# Maturing an 80-residue minibinder against a recombinase catalytic domain, one substitution at a time

Target, a resolvase/invertase-type recombinase catalytic domain-containing protein from Eubacteriales: MKNSIKQQGNRVWIYCRVDCLDDMALKFQQEQMAEYARKQGWEVIGITAEQESGLDFNRKGLKEIMEAVKAERVDIVLAKSVCRIGRDVYKTMECVEWMNRYGVKLISADNGEVDFKPANDIIGFMMTV

Starting binder, a minibinder of 80 residues: MEYINRFIRRLGPRGRRRAIVLFGTYFLYQNGISIEDYLDEIYDLFSERDADELIDAVRNGDYRRLLRAMKRIIREIANA

Enzymes of this family cut and rejoin DNA. The binder's site on the target combined greasy and polar features. Target helices supplied Val82, Cys83, Val89, Tyr90, Met93, Val96, Glu97, Ile122, Ile123, Phe125, Met126 and Met127, among others. Target strands added Asn111 and Glu113, and loops added Gly86 to Asp88, Val114 to Ala119, and Val129.

In the starting model, binder helix 2 carried much of the interface. Its Phe27 reached target Met93, Val114, Asp115 and Phe116, while Tyr26, Gln30 and Asn31 hydrogen-bonded to the target's backbone. Binder helix 1 met the target around Met126, and binder helix 5 lay along Ile122, Phe125 and Val129.

Everything below, structures and outcomes alike, was computed by prediction and not measured. Each design changed one binder residue in the reference, meaning the best design so far, and a substitution was carried forward only if it was predicted to improve on that reference.

## 1. Phenylalanine 27 to aspartate

In terms of predicted binding, phenylalanine 27 to aspartate was a step backward from the reference, so Phe27 was kept. On binder helix 2, Phe27 had touched target Met93, Val114, Asp115 and Phe116. The model could not place Asp27 with confidence, so its new contacts are unknown. A likely reason for the loss is that a small, negatively charged side chain cannot replace an aromatic ring among largely hydrophobic neighbors.

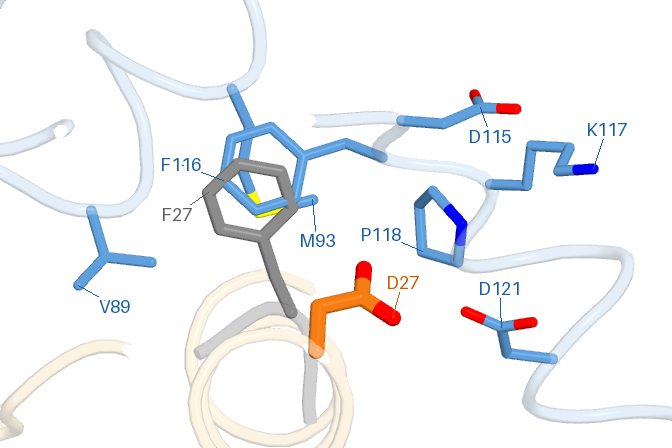
Close-up of phenylalanine 27 to aspartate, with the old side chain in gray, the new one in orange, and target residues including Met93, Asp115 and Phe116 in blue. These views use one predicted model apiece and draw its polar contacts as dashes; the text follows the consensus of the predictions, so the two can differ.

## 2. Lysine 71 to arginine

Here lysine 71 to arginine was predicted to keep binding steady, and the reference did not change. Lys71, on binder helix 5, had rested against target Phe125, and Arg71 did the same. Both side chains are long and positively charged, which probably explains why the exchange made so little difference.

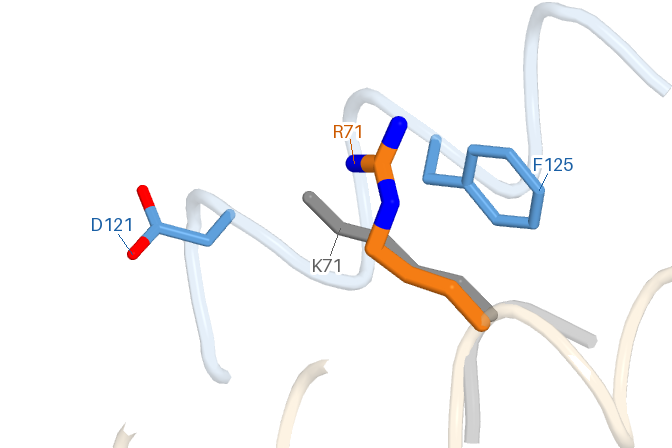
Close-up of lysine 71 to arginine, with target residues Asp121 and Phe125.

## 3. Methionine 1 to leucine

With the leucine 1 variant, the binder was predicted to hold the target about as before, so Met1 stayed in the reference. Met1, in the loop at the start of the binder, had touched target Met93, Glu97 and Phe116. Leu1 kept Met93 and Phe116, added Tyr90 and Glu94, and formed a hydrogen bond from its own backbone to Glu97. Elsewhere, binder Phe23 gained Ile122, while Ile4 lost Phe116 and Tyr26 lost its hydrogen bond to the backbone of Ala119. Both side chains are hydrophobic and similar in size, in keeping with the even result.

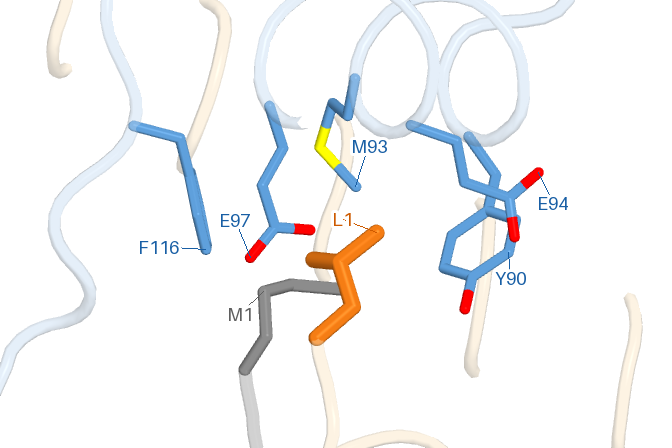
Close-up of methionine 1 to leucine, with target residues Tyr90, Met93, Glu94, Glu97 and Phe116.

## 4. Glycine 24 to arginine

In terms of predicted binding, glycine 24 to arginine was a step backward from the reference, and the glycine was retained. Gly24, on binder helix 2, had made only marginal contact with target Val89. Arg24 had no reliably modelled position, so the contacts cannot show what went wrong. One plausible reason is the size of arginine, which puts a long, charged side chain where there had been none.

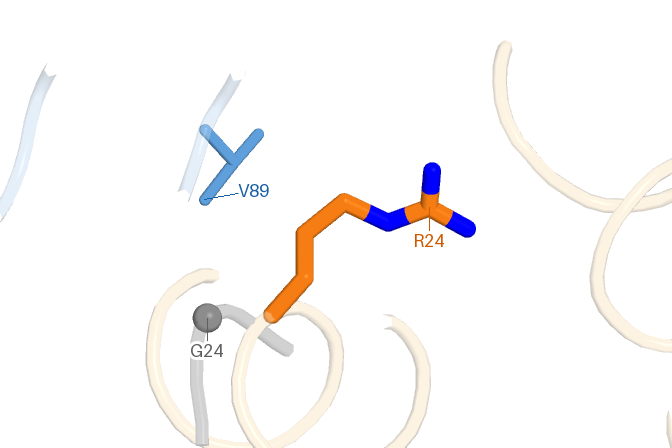
Close-up of glycine 24 to arginine, with target residue Val89.

## 5. Glutamate 41 to methionine

Here glutamate 41 to methionine was predicted to lower binding, and Glu41 remained in the reference. This residue, on binder helix 3, had sat near target Asp88, a pairing of two negative charges that looks unfavorable on paper. Removing the charge did not help. Met41 could not be positioned confidently, and the contacts do not explain the result.

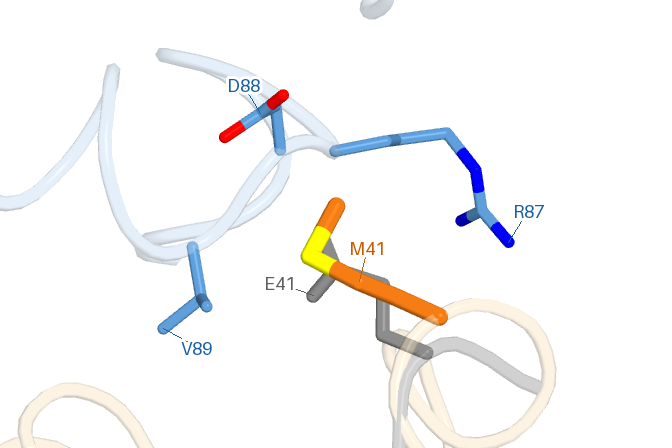
Close-up of glutamate 41 to methionine, with target residues Arg87, Asp88 and Val89.

## 6. Arginine 75 to leucine

With the leucine 75 variant, the binder was predicted to bind the target as before, so the reference kept Arg75. On binder helix 5, Arg75 had lain against target Phe125, and Leu75 preserved that contact. Farther away, binder Ile8 gained Tyr90, Tyr38 lost its hydrogen bond to the backbone of Gly86, and Glu41 was no longer close to Asp88. The positive charge at position 75 was apparently not essential, since an uncharged side chain met the same phenylalanine.

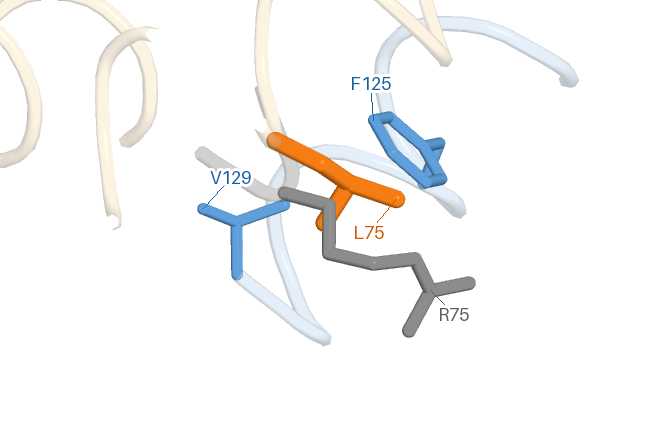
Close-up of arginine 75 to leucine, with target residues Phe125 and Val129.

## 7. Lysine 71 to leucine

In terms of predicted binding, lysine 71 to leucine was neither a gain nor a loss relative to the reference, which again kept Lys71. Leu71 touched target Phe125, just as lysine and arginine had. With three side chains giving the same contact and much the same outcome, charge seems to matter little at this position.

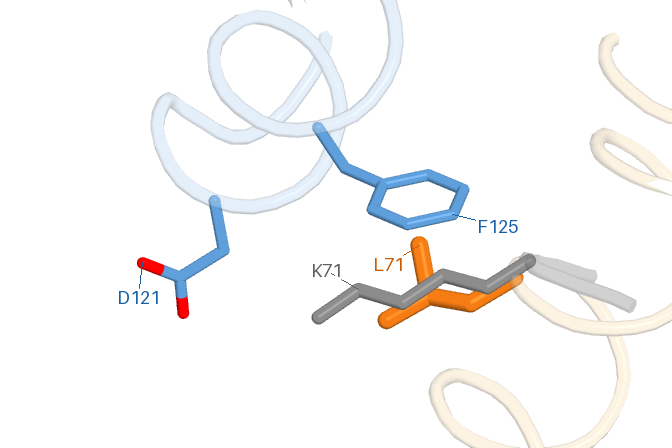
Close-up of lysine 71 to leucine, with target residues Asp121 and Phe125.

## 8. Tyrosine 63 to valine

Here tyrosine 63 to valine was predicted to keep binding steady, and the reference stood. Tyr63, on binder helix 5, had only grazed target Ala119, and Val63 made no lasting contact with the target. Binder Asn31 gained Asp115, while Tyr26 lost its hydrogen bond to the backbone of Ala119. Having so little contact to lose probably accounts for the small effect.

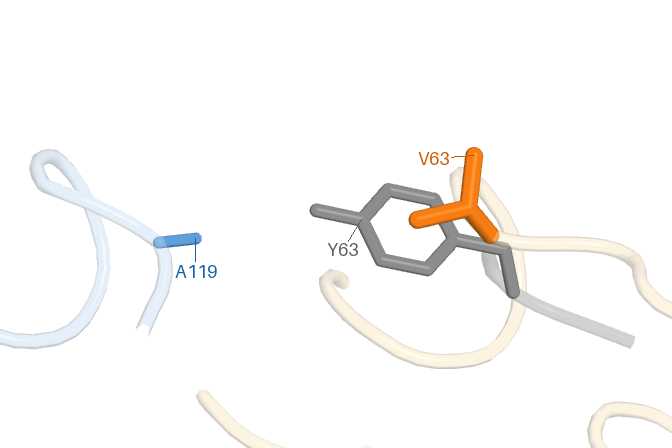
Close-up of tyrosine 63 to valine, with target residue Ala119.

## 9. Aspartate 37 to asparagine

With the asparagine 37 variant, the binder was predicted to hold the target about as well as before, and Asp37 was kept. This loop residue had made slight contact with target Cys83, which asparagine did not maintain. Other contacts shifted: binder Met1 gained Glu94, Ile8 gained Tyr90 and Lys71 gained Ile122, while Gly32 lost its backbone hydrogen bond to Asn111 and Tyr38 lost both Arg87 and its hydrogen bond to the backbone of Gly86. These gains and losses may have offset one another.

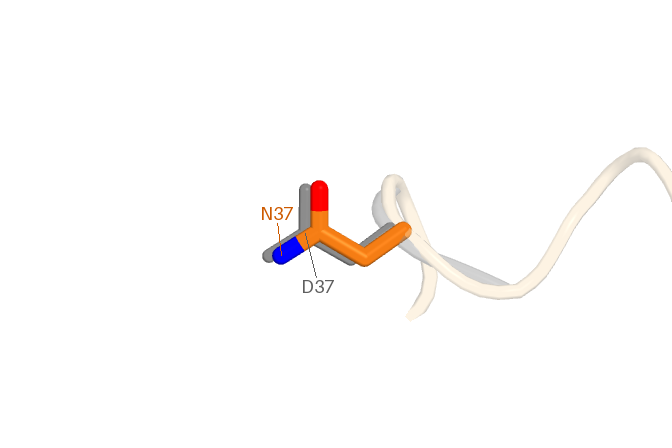
Close-up of aspartate 37 to asparagine, with the old binder laid onto the new pose and no target residue near enough to be drawn.

## 10. Leucine 67 to methionine

In terms of predicted binding, leucine 67 to methionine left the design level with the reference, and Leu67 stayed. On binder helix 5, both side chains rested against target Ile122. Around them, binder Lys71 gained Ile122 as Met70 lost it, Ile4 lost Met126, and Tyr26 lost its hydrogen bond to the backbone of Ala119. One hydrophobic side chain had replaced another, which fits the unchanged prediction.

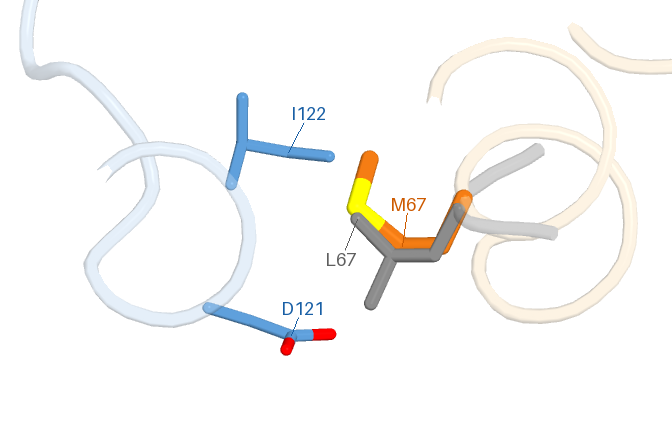
Close-up of leucine 67 to methionine, with target residues Asp121 and Ile122.

## 11. Isoleucine 20 to glutamate

Here isoleucine 20 to glutamate was predicted to raise binding by a large margin, and it was carried forward into a new reference. Ile20, on binder helix 2, had touched target Tyr90, and Glu20 still did. Elsewhere, binder Arg17 formed a salt bridge with Asp88, Ile8 gained Tyr90 and Phe27 gained Val96. Against that, Ile4 lost Phe116 and Met126, and Tyr26 lost its hydrogen bond to the backbone of Ala119. The new salt bridge may have contributed, but the contacts do not fully account for so large an effect.

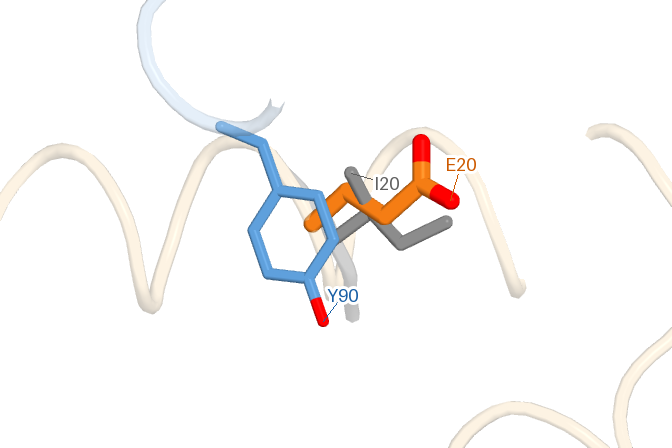
Close-up of isoleucine 20 to glutamate, with target residue Tyr90.

## 12. Phenylalanine 7 to arginine

With arginine 7 added to the new reference, the binder was predicted to bind the target as before, so Phe7 was retained. Phe7, on binder helix 1, had touched target Met126. Arg7 instead lay against Met127 and hydrogen-bonded through its side chain to that residue's backbone. Binder Ile4 gained Phe116, Asn5 gained a hydrogen bond to Glu94, and Leu11 gained Val129. In exchange, Arg10 lost its hydrogen bond to the backbone of Val129, Tyr26 lost Ala119, and Leu67 lost Ile122. The new polar contact probably made up for the lost aromatic one.

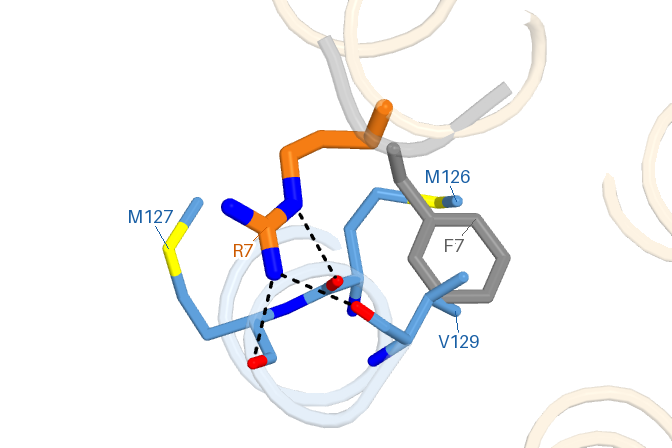
Close-up of phenylalanine 7 to arginine, with target residues Met126, Met127 and Val129.

## 13. Tyrosine 38 to phenylalanine

In terms of predicted binding, tyrosine 38 to phenylalanine was a step backward from the reference, and Tyr38 was kept. This loop residue had touched target Arg87 and Val89 while its side chain hydrogen-bonded to the backbone of Gly86. Phe38 kept both neighbors but, lacking the hydroxyl, lost the hydrogen bond. That is the likeliest reason, though not a certain one: the same bond also disappeared in designs 6 and 9, which held steady. Binder Gln30 gained a hydrogen bond to the backbone of Lys117, and Asp37 lost Cys83.

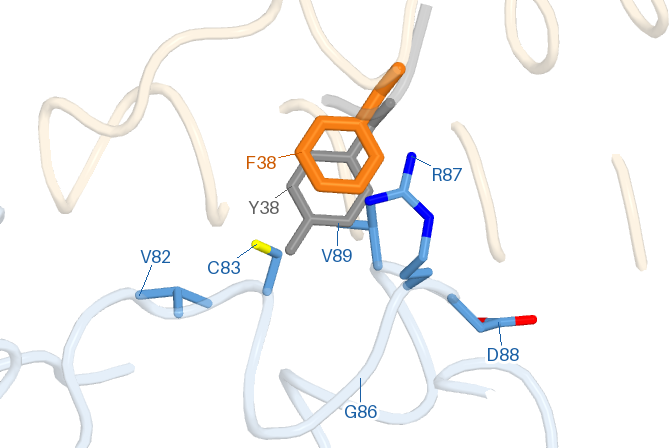
Close-up of tyrosine 38 to phenylalanine, with target residues including Gly86, Arg87 and Val89.

## 14. Isoleucine 4 to phenylalanine

Here isoleucine 4 to phenylalanine was predicted to raise binding, and it joined glutamate 20 in the reference. Ile4, on binder helix 1, had touched only target Tyr90, whereas Phe4 reached both Tyr90 and Met126. Binder Phe7 gained Val129, and Phe23 exchanged Met126 for Met93 and Ala119, while Ile8 lost Tyr90. The larger aromatic side chain probably offered more hydrophobic surface to the target.

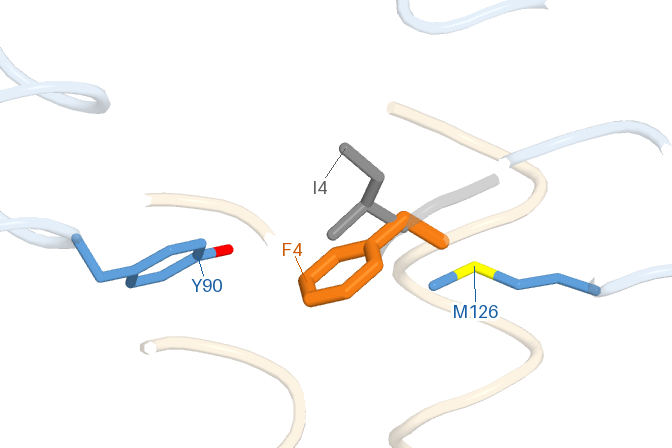
Close-up of isoleucine 4 to phenylalanine, with target residues Tyr90 and Met126.

## 15. Glycine 32 to histidine

With the histidine 32 variant, the binder was predicted to hold the target much as before, and Gly32 remained. In this loop, both glycine and histidine made only fleeting contact with target Asn111. The added side chain found no new partner, which fits the unchanged outcome.

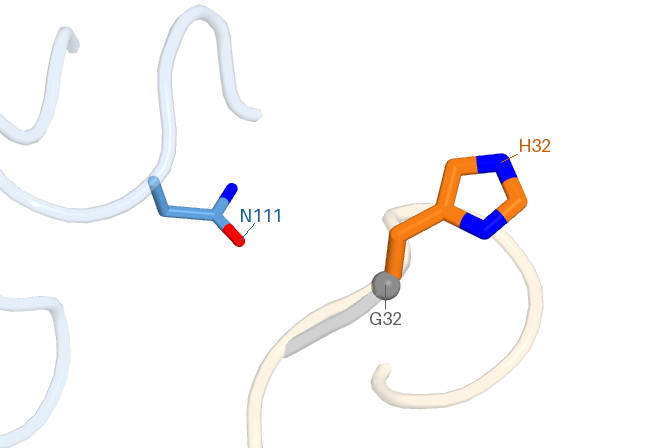
Close-up of glycine 32 to histidine, with target residue Asn111.

## 16. Asparagine 5 to arginine

In terms of predicted binding, asparagine 5 to arginine was a step backward from the reference, so Asn5 was kept. On binder helix 1, Asn5 had just brushed target Tyr90. Arg5 formed a salt bridge with Glu97 but also came close to Arg101, another positive charge. Binder Met1 gained Glu94, Phe4 gained Phe116 and Ile8 gained Tyr90, yet Phe4 lost Tyr90 and Phe23 lost Met93 and Ala119. The nearby like charge may have helped cancel the benefit of the salt bridge.

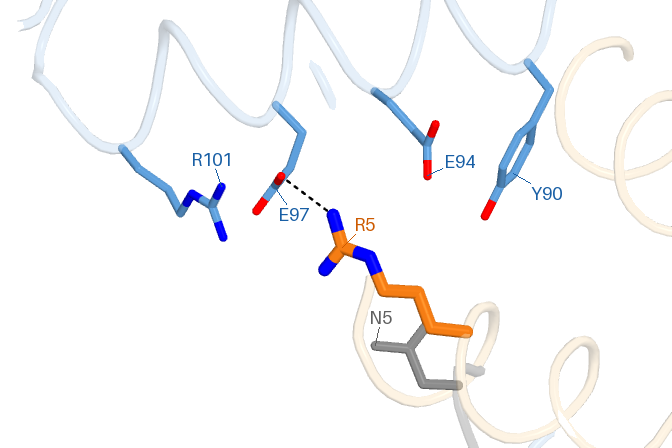
Close-up of asparagine 5 to arginine, with target residues Tyr90, Glu94, Glu97 and Arg101.

## The final design

The best design overall was the starting binder with isoleucine 20 to glutamate and isoleucine 4 to phenylalanine. It was predicted to bind far better than the start, with a confidently modelled interface.

Final binder: MEYFNRFIRRLGPRGRRRAEVLFGTYFLYQNGISIEDYLDEIYDLFSERDADELIDAVRNGDYRRLLRAMKRIIREIANA

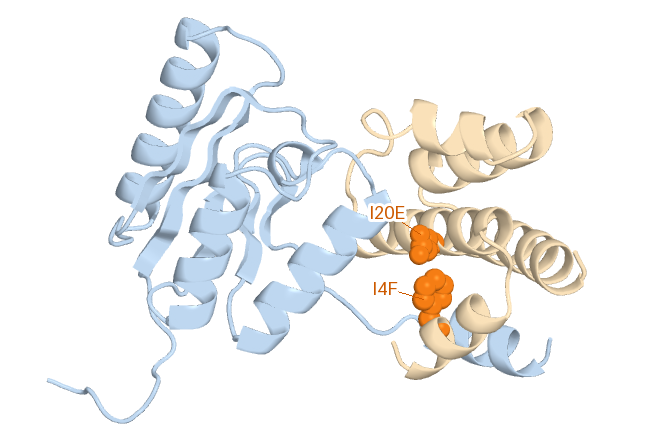
The whole final complex, with the target in pale blue, the binder in pale orange, and the side chains that differ from the start, at positions 4 and 20, as orange spheres.

## What this target wants from a binder

The predictions favor an aromatic anchor at binder position 27, where the final Phe27 met target Met93, Val96 and Val114; aspartate there was unfavorable. They also favor phenylalanine over isoleucine at position 4, facing Tyr90 and Met126. At position 20, beside Tyr90, they strongly favor glutamate over isoleucine, although the contacts only partly explain why.

Position 38 calls for an aromatic side chain that can also hydrogen-bond. Tyrosine served there, contacting Arg87 and Val89 and bonding to the backbone of Gly86, and phenylalanine was predicted to be weaker.

Binder helix 5 was more forgiving. Position 71 accepted lysine, arginine or leucine against Phe125, position 75 accepted arginine or leucine, and position 67 accepted leucine or methionine against Ile122. Positions 1, 7, 32, 37 and 63 also tolerated the single change tried at each. Most of these tests were made before positions 4 and 20 changed, however, and Tyr63 hydrogen-bonded to Asp121 in the final model, so its replacement might matter more there.

The predictions advise against arginine at positions 5 and 24. At position 5, a salt bridge to Glu97 did not rescue the design, and Arg101 lay close by. They also favor keeping Glu41 despite its nearness to Asp88: methionine was worse, and in the final model Glu41 hydrogen-bonded to the backbone of Val89. A contact that looks poor on paper is not always one to remove.